# Mutations in a nanobody against an AraC/XylS-type helix-turn-helix protein

A phenylalanine near the target's C-terminus stood out in the binding site, with both the framework and CDR2 of the starting nanobody gathered around it. The target was an HTH AraC/XylS-type domain-containing protein from Spirochaetota. All structures and binding effects described here were computed, and none was measured experimentally.

Target: MEYWVGFKGAHFELLRERGFLNPQQPFVEIGLQNDILDLYSEILEEVRDQKPLYQIVASAKILSLIAEINACARRRAQTSHAAQIVESAKFIMAEKIYGDIDISSIASQLGISVSRLNEIFKTYTSMTPYQYYIHIKIHAAKNLLEQGDLSVKEVAYRLGFEDQYHFSRLFKQKTGIAPSQWRAFMYE

Starting nanobody: QVQLQESGGGLVQPGGSLRLSCAASGSISSINNMGWYRQAPGKQREPVAISLSSGRTGYAEPVKGRFTISRDNAQNKVYLQMNSLKPEDTAVYYCWLNEVNKFELSWGQGTQVTVSS

Co-folded model of the target and the binder:
Amino acid sequence: MEYWVGFKGAHFELLRERGFLNPQQPFVEIGLQNDILDLYSEILEEVRDQKPLYQIVASAKILSLIAEINACARRRAQTSHAAQIVESAKFIMAEKIYGDIDISSIASQLGISVSRLNEIFKTYTSMTPYQYYIHIKIHAAKNLLEQGDLSVKEVAYRLGFEDQYHFSRLFKQKTGIAPSQWRAFMYE
Amino acid sequence: QVQLQESGGGLVQPGGSLRLSCAASGSISSINNMGWYRQAPGKQREPVAISLSSGRTGYAEPVKGRFTISRDNAQNKVYLQMNSLKPEDTAVYYCWLNEVNKFELSWGQGTQVTVSS
């Protein structure tokens, strides 16, 4: 399904000058946007009804349509960029799951401040970066405990905890069950 | 901010059944674990059953095969079906909840289960 509208005149030049019309990037992906579809339908209605001064009203709505398309594309690009940073941060943490991390180092590597990393990470995951790191370590700990090859102490040290009692407390806080009880509790 | 309300406890004869219910209210993360602990007279509180947010369940050895935990994620409720009850199951049963973005468990006030002739 394809919708189209054509336009010309002085407004075209203004839009090109301000970068809203770029012949080098003639396509944008904005998904299905009801506001944009509604505006398109209003333009069609103006052209169909042809009330006095309809050309001026339609021209104004076409400018609004182009502005909305560009604003939507910019918002989606910014959201995609922040999501990419969050996914990159998750990847770095996963690579270091058997060690430790420095949030300042991760933020620096991704070209943003610690404050900004915390903000976007919480927006996309509902957790701070450190909370997420503990979450993935606890998930890995469940699998290691279930395999049965390692003691609780060995699992804690393998995952980079220097203190097995700190590990045990965090594990119980996150799962409700001490690590020493986990294998028996989850055995079917 | 999370509040837990247990119900369904009571007195039952050995071999009988009870169904405990726990409703969670307040501002709750959609990703959470829920479960049951119990505390018998003169003993420390011990875990009974867990229902993970993933759908996995687990049970303490003394209750395996007799107790079944289930949950209603839409209503943030967890249930404990207790069958073939024994006098050693007599305890105060506590519901608990943990949210993925928190490090502390939320606890209910407990419900008494008494198994005796």

Each chain is numbered sequentially. Residues cited above position 120, such as that phenylalanine, Phe185, belong to the target, and all others to the binder. The starting nanobody served as the first lead.

## 1. R56I/V100N

Through R56I/V100N, predicted affinity fell sharply. Binder Arg56 in CDR2 had formed a salt bridge with target Glu146 and rested against Met186. Val100 in CDR3 had packed against Met127 and His135, its backbone hydrogen-bonding to Lys174. The variant could not be placed reliably, perhaps because it gave up both a charge and a nonpolar side chain that suited their surroundings.

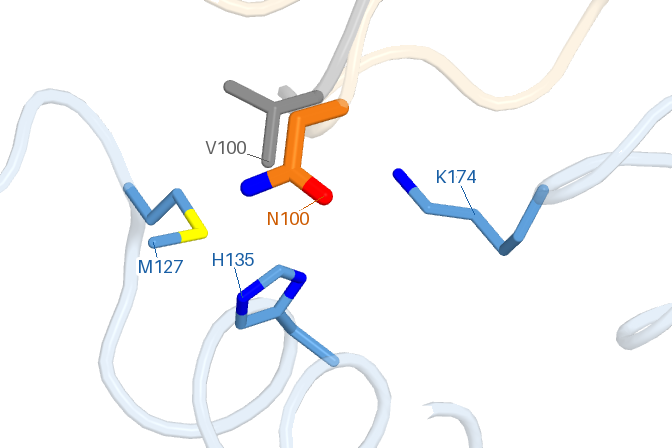
V100N overlaid on the earlier pose, with the old side chain gray, the new one orange, and target Met127, His135 and Lys174 blue. Dashes in these pictures mark polar contacts in a single prediction; the text goes by what most predictions agree on, which may be fewer bonds.

## 2. R56A/L105V

R56A/L105V appeared highly detrimental to predicted binding. Alanine could not supply the charge that paired Arg56 with target Glu146, while CDR3 Leu105 had only grazed Lys172, Gln173 and Gly176. No dependable complex emerged.

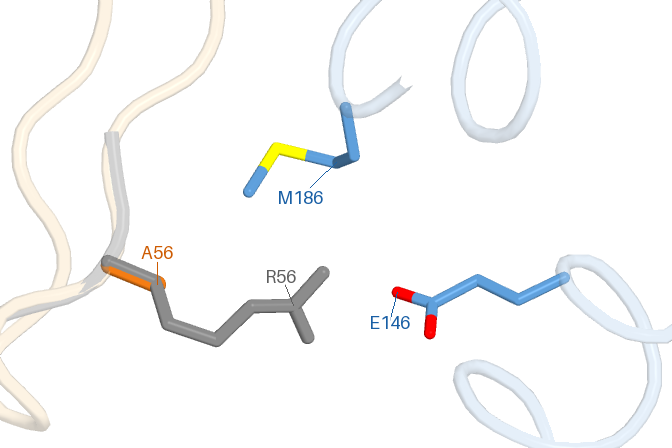
R56A overlaid on the earlier pose, beside target Glu146 and Met186.

## 3. L52M/R56K/F103R

Under L52M/R56K/F103R, modelled binding was much worse. Besides altering Glu146's partner, the mutations replaced CDR2 Leu52, which lay against target Trp182, and CDR3 Phe103, which nestled among Gln131, Ile134, Leu170 and Lys174. Arginine may have suited that partly nonpolar patch poorly, but the variant's placement was uncertain.

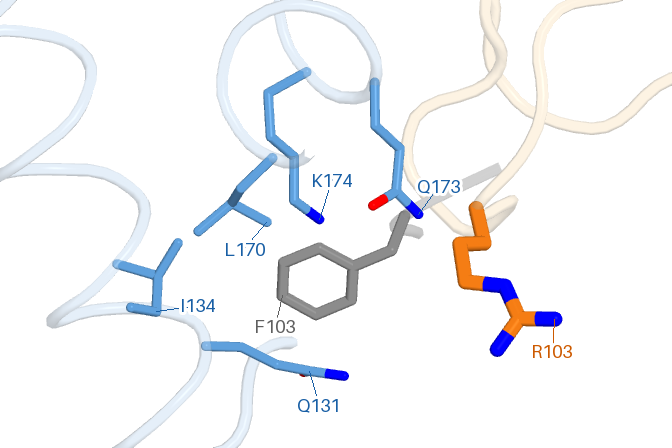
F103R with target Gln131, Ile134, Leu170, Gln173 and Lys174.

## 4. E99D/L105P

The expected effect of E99D/L105P on affinity was detrimental. Both CDR3 residues had made only glancing contacts, Glu99 with target Lys174 and Leu105 around Gln173. Proline restricts the backbone and might have disturbed the loop, although no trustworthy pose was available to show this.

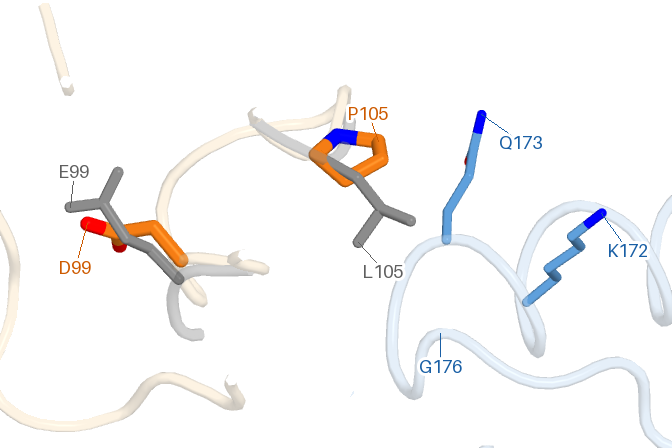
E99D/L105P overlaid on the earlier pose, near target Lys172, Gln173 and Gly176.

## 5. S30I/N33D

Once S30I/N33D was made, the binder was predicted to grip more tightly than the current lead. In CDR1, Asn33 had hydrogen-bonded to the backbone of target Lys174, whereas Asp33 formed a salt bridge with Lys142, a plausible source of the gain. Position 30 had no persistent contact either way. Elsewhere, Ile50 gained packing against Trp182, and two CDR3 residues, Val100 and Lys102, lost backbone bonds to Lys174. Both mutations were carried forward.

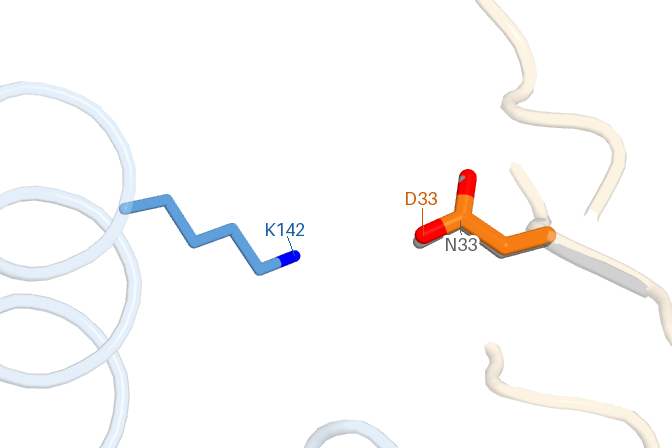
N33D beside target Lys142, with the old binder overlaid on the new pose.

## 6. N32D/N101S

Through N32D/N101S, predicted affinity rose substantially. CDR1 Asn32 had lacked a steady partner, while Asp32 brushed target His135 and Lys142, possibly adding electrostatic attraction. CDR3 Asn101 had skimmed Thr125, Ser126 and Met127, while Ser101 made a backbone hydrogen bond to Gln131. Val100 also regained its packing against Met127 and His135. The pair was retained, with neither contribution isolated.

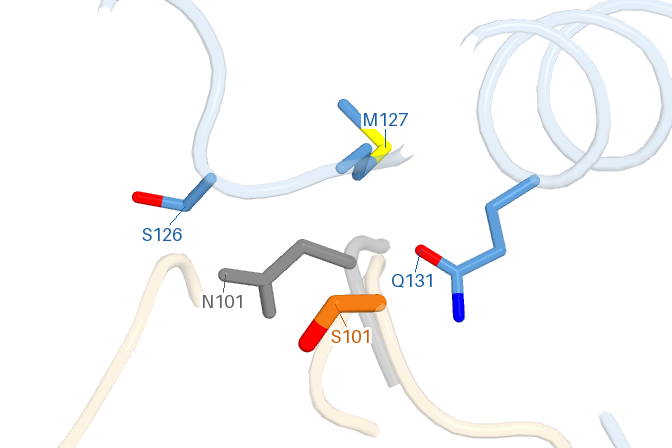
N101S near target Ser126, Met127 and Gln131, with the old binder overlaid on the new pose.

## 7. R56K/G58A/L105P

R56K/G58A/L105P appeared strongly detrimental to modelled binding. Lys56 kept the Glu146 salt bridge but lost the packing against Met186, and Pro105 remained peripheral. In CDR2, Ala58 pressed against target Phe185 and Met186, which glycine had only grazed, and Tyr59 lost its backbone bond to Phe185. The added methyl group may have crowded this close approach.

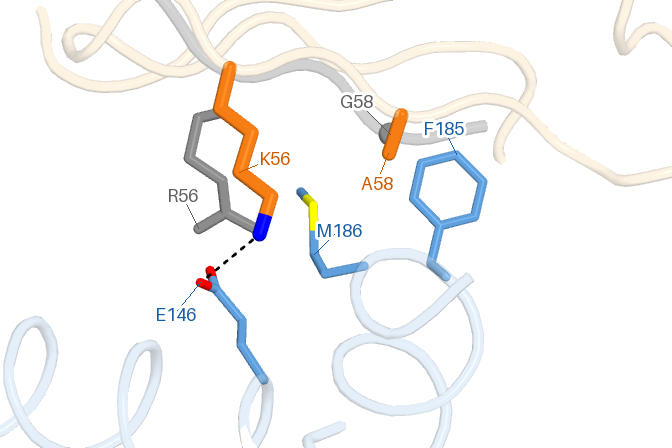
R56K/G58A with target Glu146, Phe185 and Met186.

## 8. R56Y/S101R

Under R56Y/S101R, predicted binding was far worse. Tyrosine removed the charge facing target Glu146, and arginine added bulk where the Ser101 backbone had bonded to Gln131. Either could have interfered, but the complex was too uncertain to interpret.

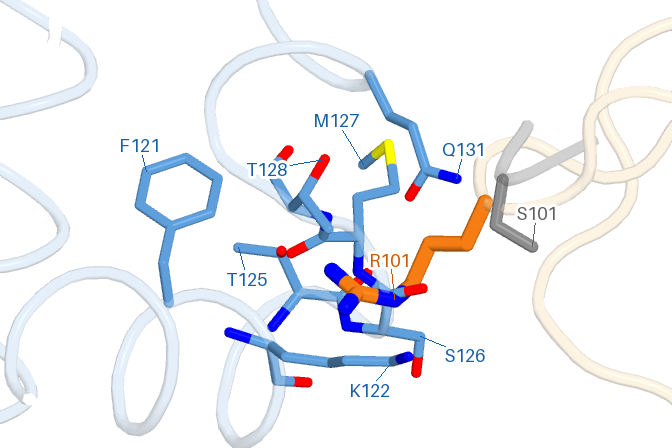
S101R overlaid on the earlier pose, among target residues including Thr125, Met127 and Gln131.

## 9. S54D/S101N/F103I

The computed effect of S54D/S101N/F103I on affinity was beneficial. CDR2 Asp54 lightly touched target His139, where serine had made no lasting contact, and Asn101 preserved the backbone bond to Gln131. Ile103 packed against Gln173, giving up phenylalanine's contacts with Tyr130, Gln131, Ile134 and Leu170, while Arg56 lost its packing against Met186. These contacts did not readily explain the gain. The variant became the current lead.

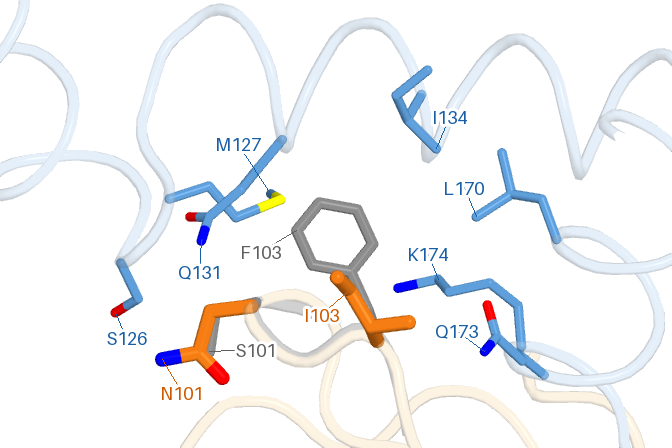
S101N/F103I with target residues including Gln131, Ile134, Leu170 and Gln173.

## 10. I30S/D32N/D33N

Through I30S/D32N/D33N, which restored the original CDR1, predicted affinity dropped steeply. Asn33 bonded to the backbone of target Thr175 in place of the Lys142 salt bridge. Asn32 grazed Lys174 instead of His135 and Lys142, Ser30 had no steady contact, and Asn101 lost its bond to Gln131. The result suggested that negative charge near Lys142 mattered.

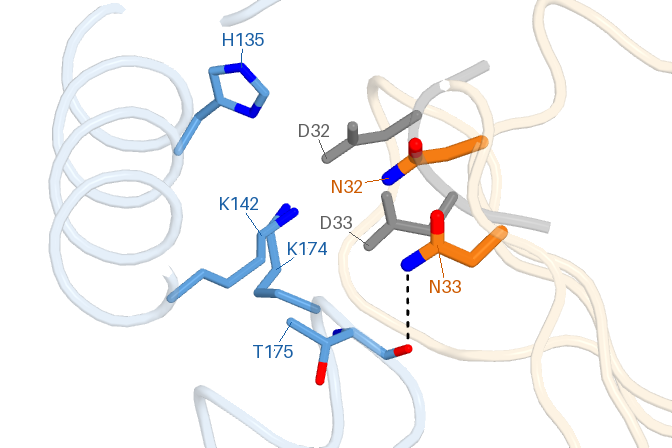
D32N/D33N with target His135, Lys142, Lys174 and Thr175.

## 11. D33N/N101S

D33N/N101S appeared very damaging to computed binding. Position 33 again traded its salt bridge with target Lys142 for a bond to the Thr175 backbone, while Ser101 maintained the Gln131 bond. Because an earlier lead had carried Ser101, the missing Asp33 charge was the likelier cause, and Asp32 apparently could not compensate.

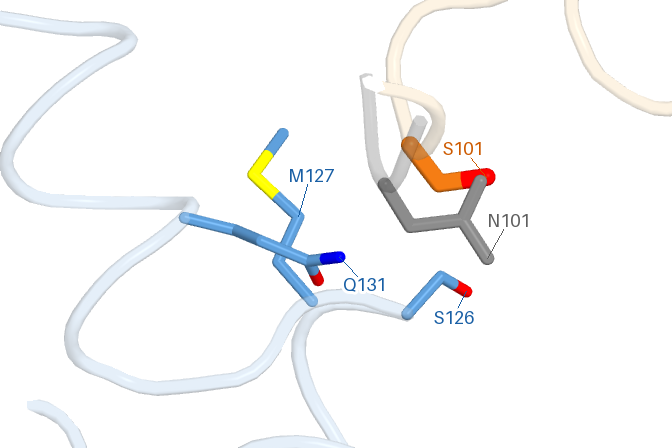
N101S beside target Ser126, Met127 and Gln131.

## 12. E104D/L105I

Under E104D/L105I, binding was predicted to be worse. CDR3 position 104 stayed in marginal contact with target Gln173, while Ile105 formed a backbone-to-backbone hydrogen bond with that residue, which leucine had only brushed. The contacts left the decline unexplained.

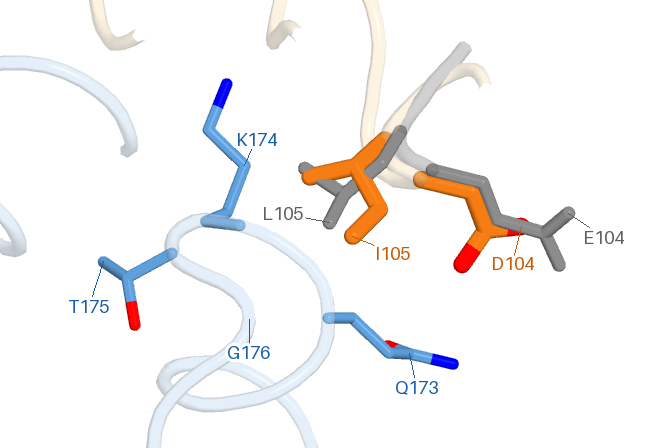
E104D/L105I with target Gln173, Lys174, Thr175 and Gly176.

## 13. S29F/N101S/E104D

The expected effect of S29F/N101S/E104D on affinity was unfavorable. CDR1 position 29 lost a faint contact with target Ser126, Ser101 kept the Gln131 bond, and Asp104 still skimmed Gln173. No clear cause emerged, although E104D had also accompanied the preceding decline.

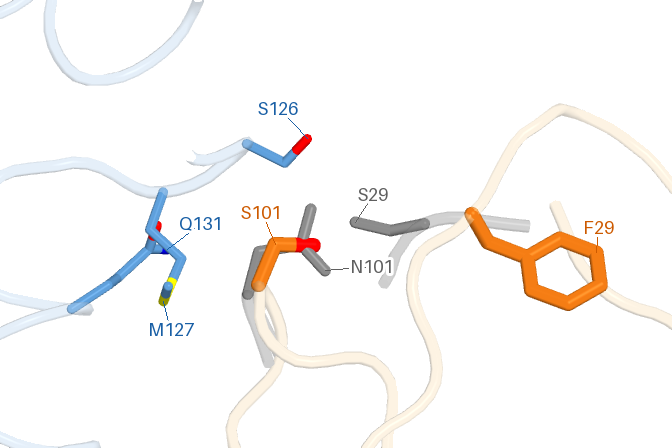
S29F/N101S with target Ser126, Met127 and Gln131.

## 14. S29G/R56Y

Once S29G/R56Y was made, the modelled grip was far looser than that of the current lead. Tyr56 merely grazed target Met186 and could not reproduce arginine's salt bridge with Glu146. This seemed more consequential than the light Ser126 contact lost at position 29, though glycine might also have loosened CDR1.

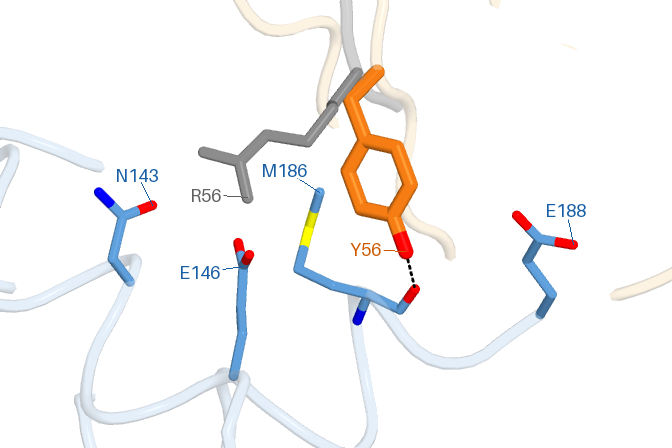
R56Y with target Asn143, Glu146, Met186 and Glu188.

## 15. L52Y/L105R

Through L52Y/L105R, computed affinity fell greatly. Leu52 had fitted against target Trp182 and Met186, while Leu105 had skirted the stretch from Gln173 to Gly176. A bulky ring at the first position or a charge at the second may have been disruptive, but no reliable pose was obtained.

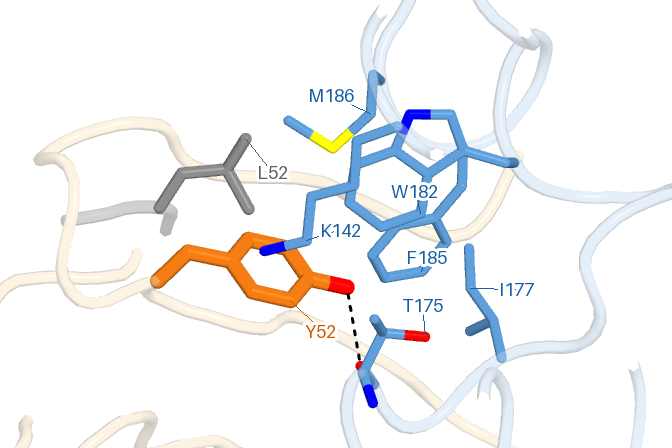
L52Y among target residues including Ile177, Trp182, Phe185 and Met186.

## 16. Y59K/K102Q

Y59K/K102Q appeared essentially inconsequential for predicted binding. CDR2 position 59 kept its hydrogen bond to target Phe185, and CDR3 position 102 kept its bond to Lys174. Both used the binder's backbone, which probably explained the tolerance for new side chains. The current lead was left unchanged.

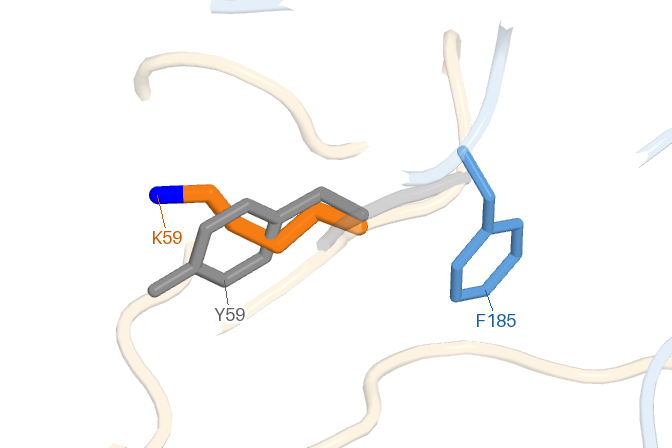
Y59K beside target Phe185.

## The best design and what the target favored

The best design came from trial 9 and differed from the start by S30I/N32D/N33D/S54D/F103I. It was predicted to bind far better than the starting nanobody, with a confidently modelled interface.

Final nanobody: QVQLQESGGGLVQPGGSLRLSCAASGSISIIDDMGWYRQAPGKQREPVAISLSDGRTGYAEPVKGRFTISRDNAQNKVYLQMNSLKPEDTAVYYCWLNEVNKIELSWGQGTQVTVSS

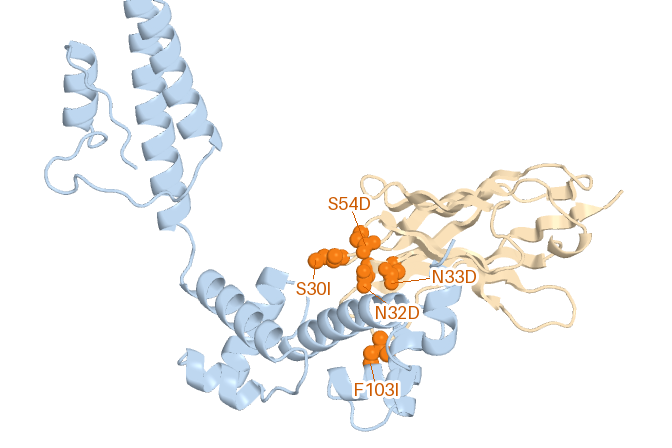
The final complex, with the target pale blue, the binder pale orange, and side chains that differ from the start as orange spheres.

The predictions favored a nonpolar core supported by complementary charges. Binder Pro47, Ile50, Leu52 and Ala60 covered the target patch of Ile177, Trp182, Phe185 and Met186, while Val100 lay against Met127 and His135, and Ile103 against Gln173. Framework Tyr37 and Lys64 hydrogen-bonded to the target's backbone. Positions 59, 101 and 102 bonded through their own backbones and allowed some side-chain variation.

The models argued against neutralizing position 33 or replacing Arg56, even with lysine. Enlarging Gly58 or altering Leu52, Glu104 or Leu105 also accompanied weaker predicted binding, although none of these mutations was tested alone. Above all, the predictions favored aspartate at position 33 facing target Lys142, with a second aspartate beside it at 32, and arginine at position 56 facing target Glu146.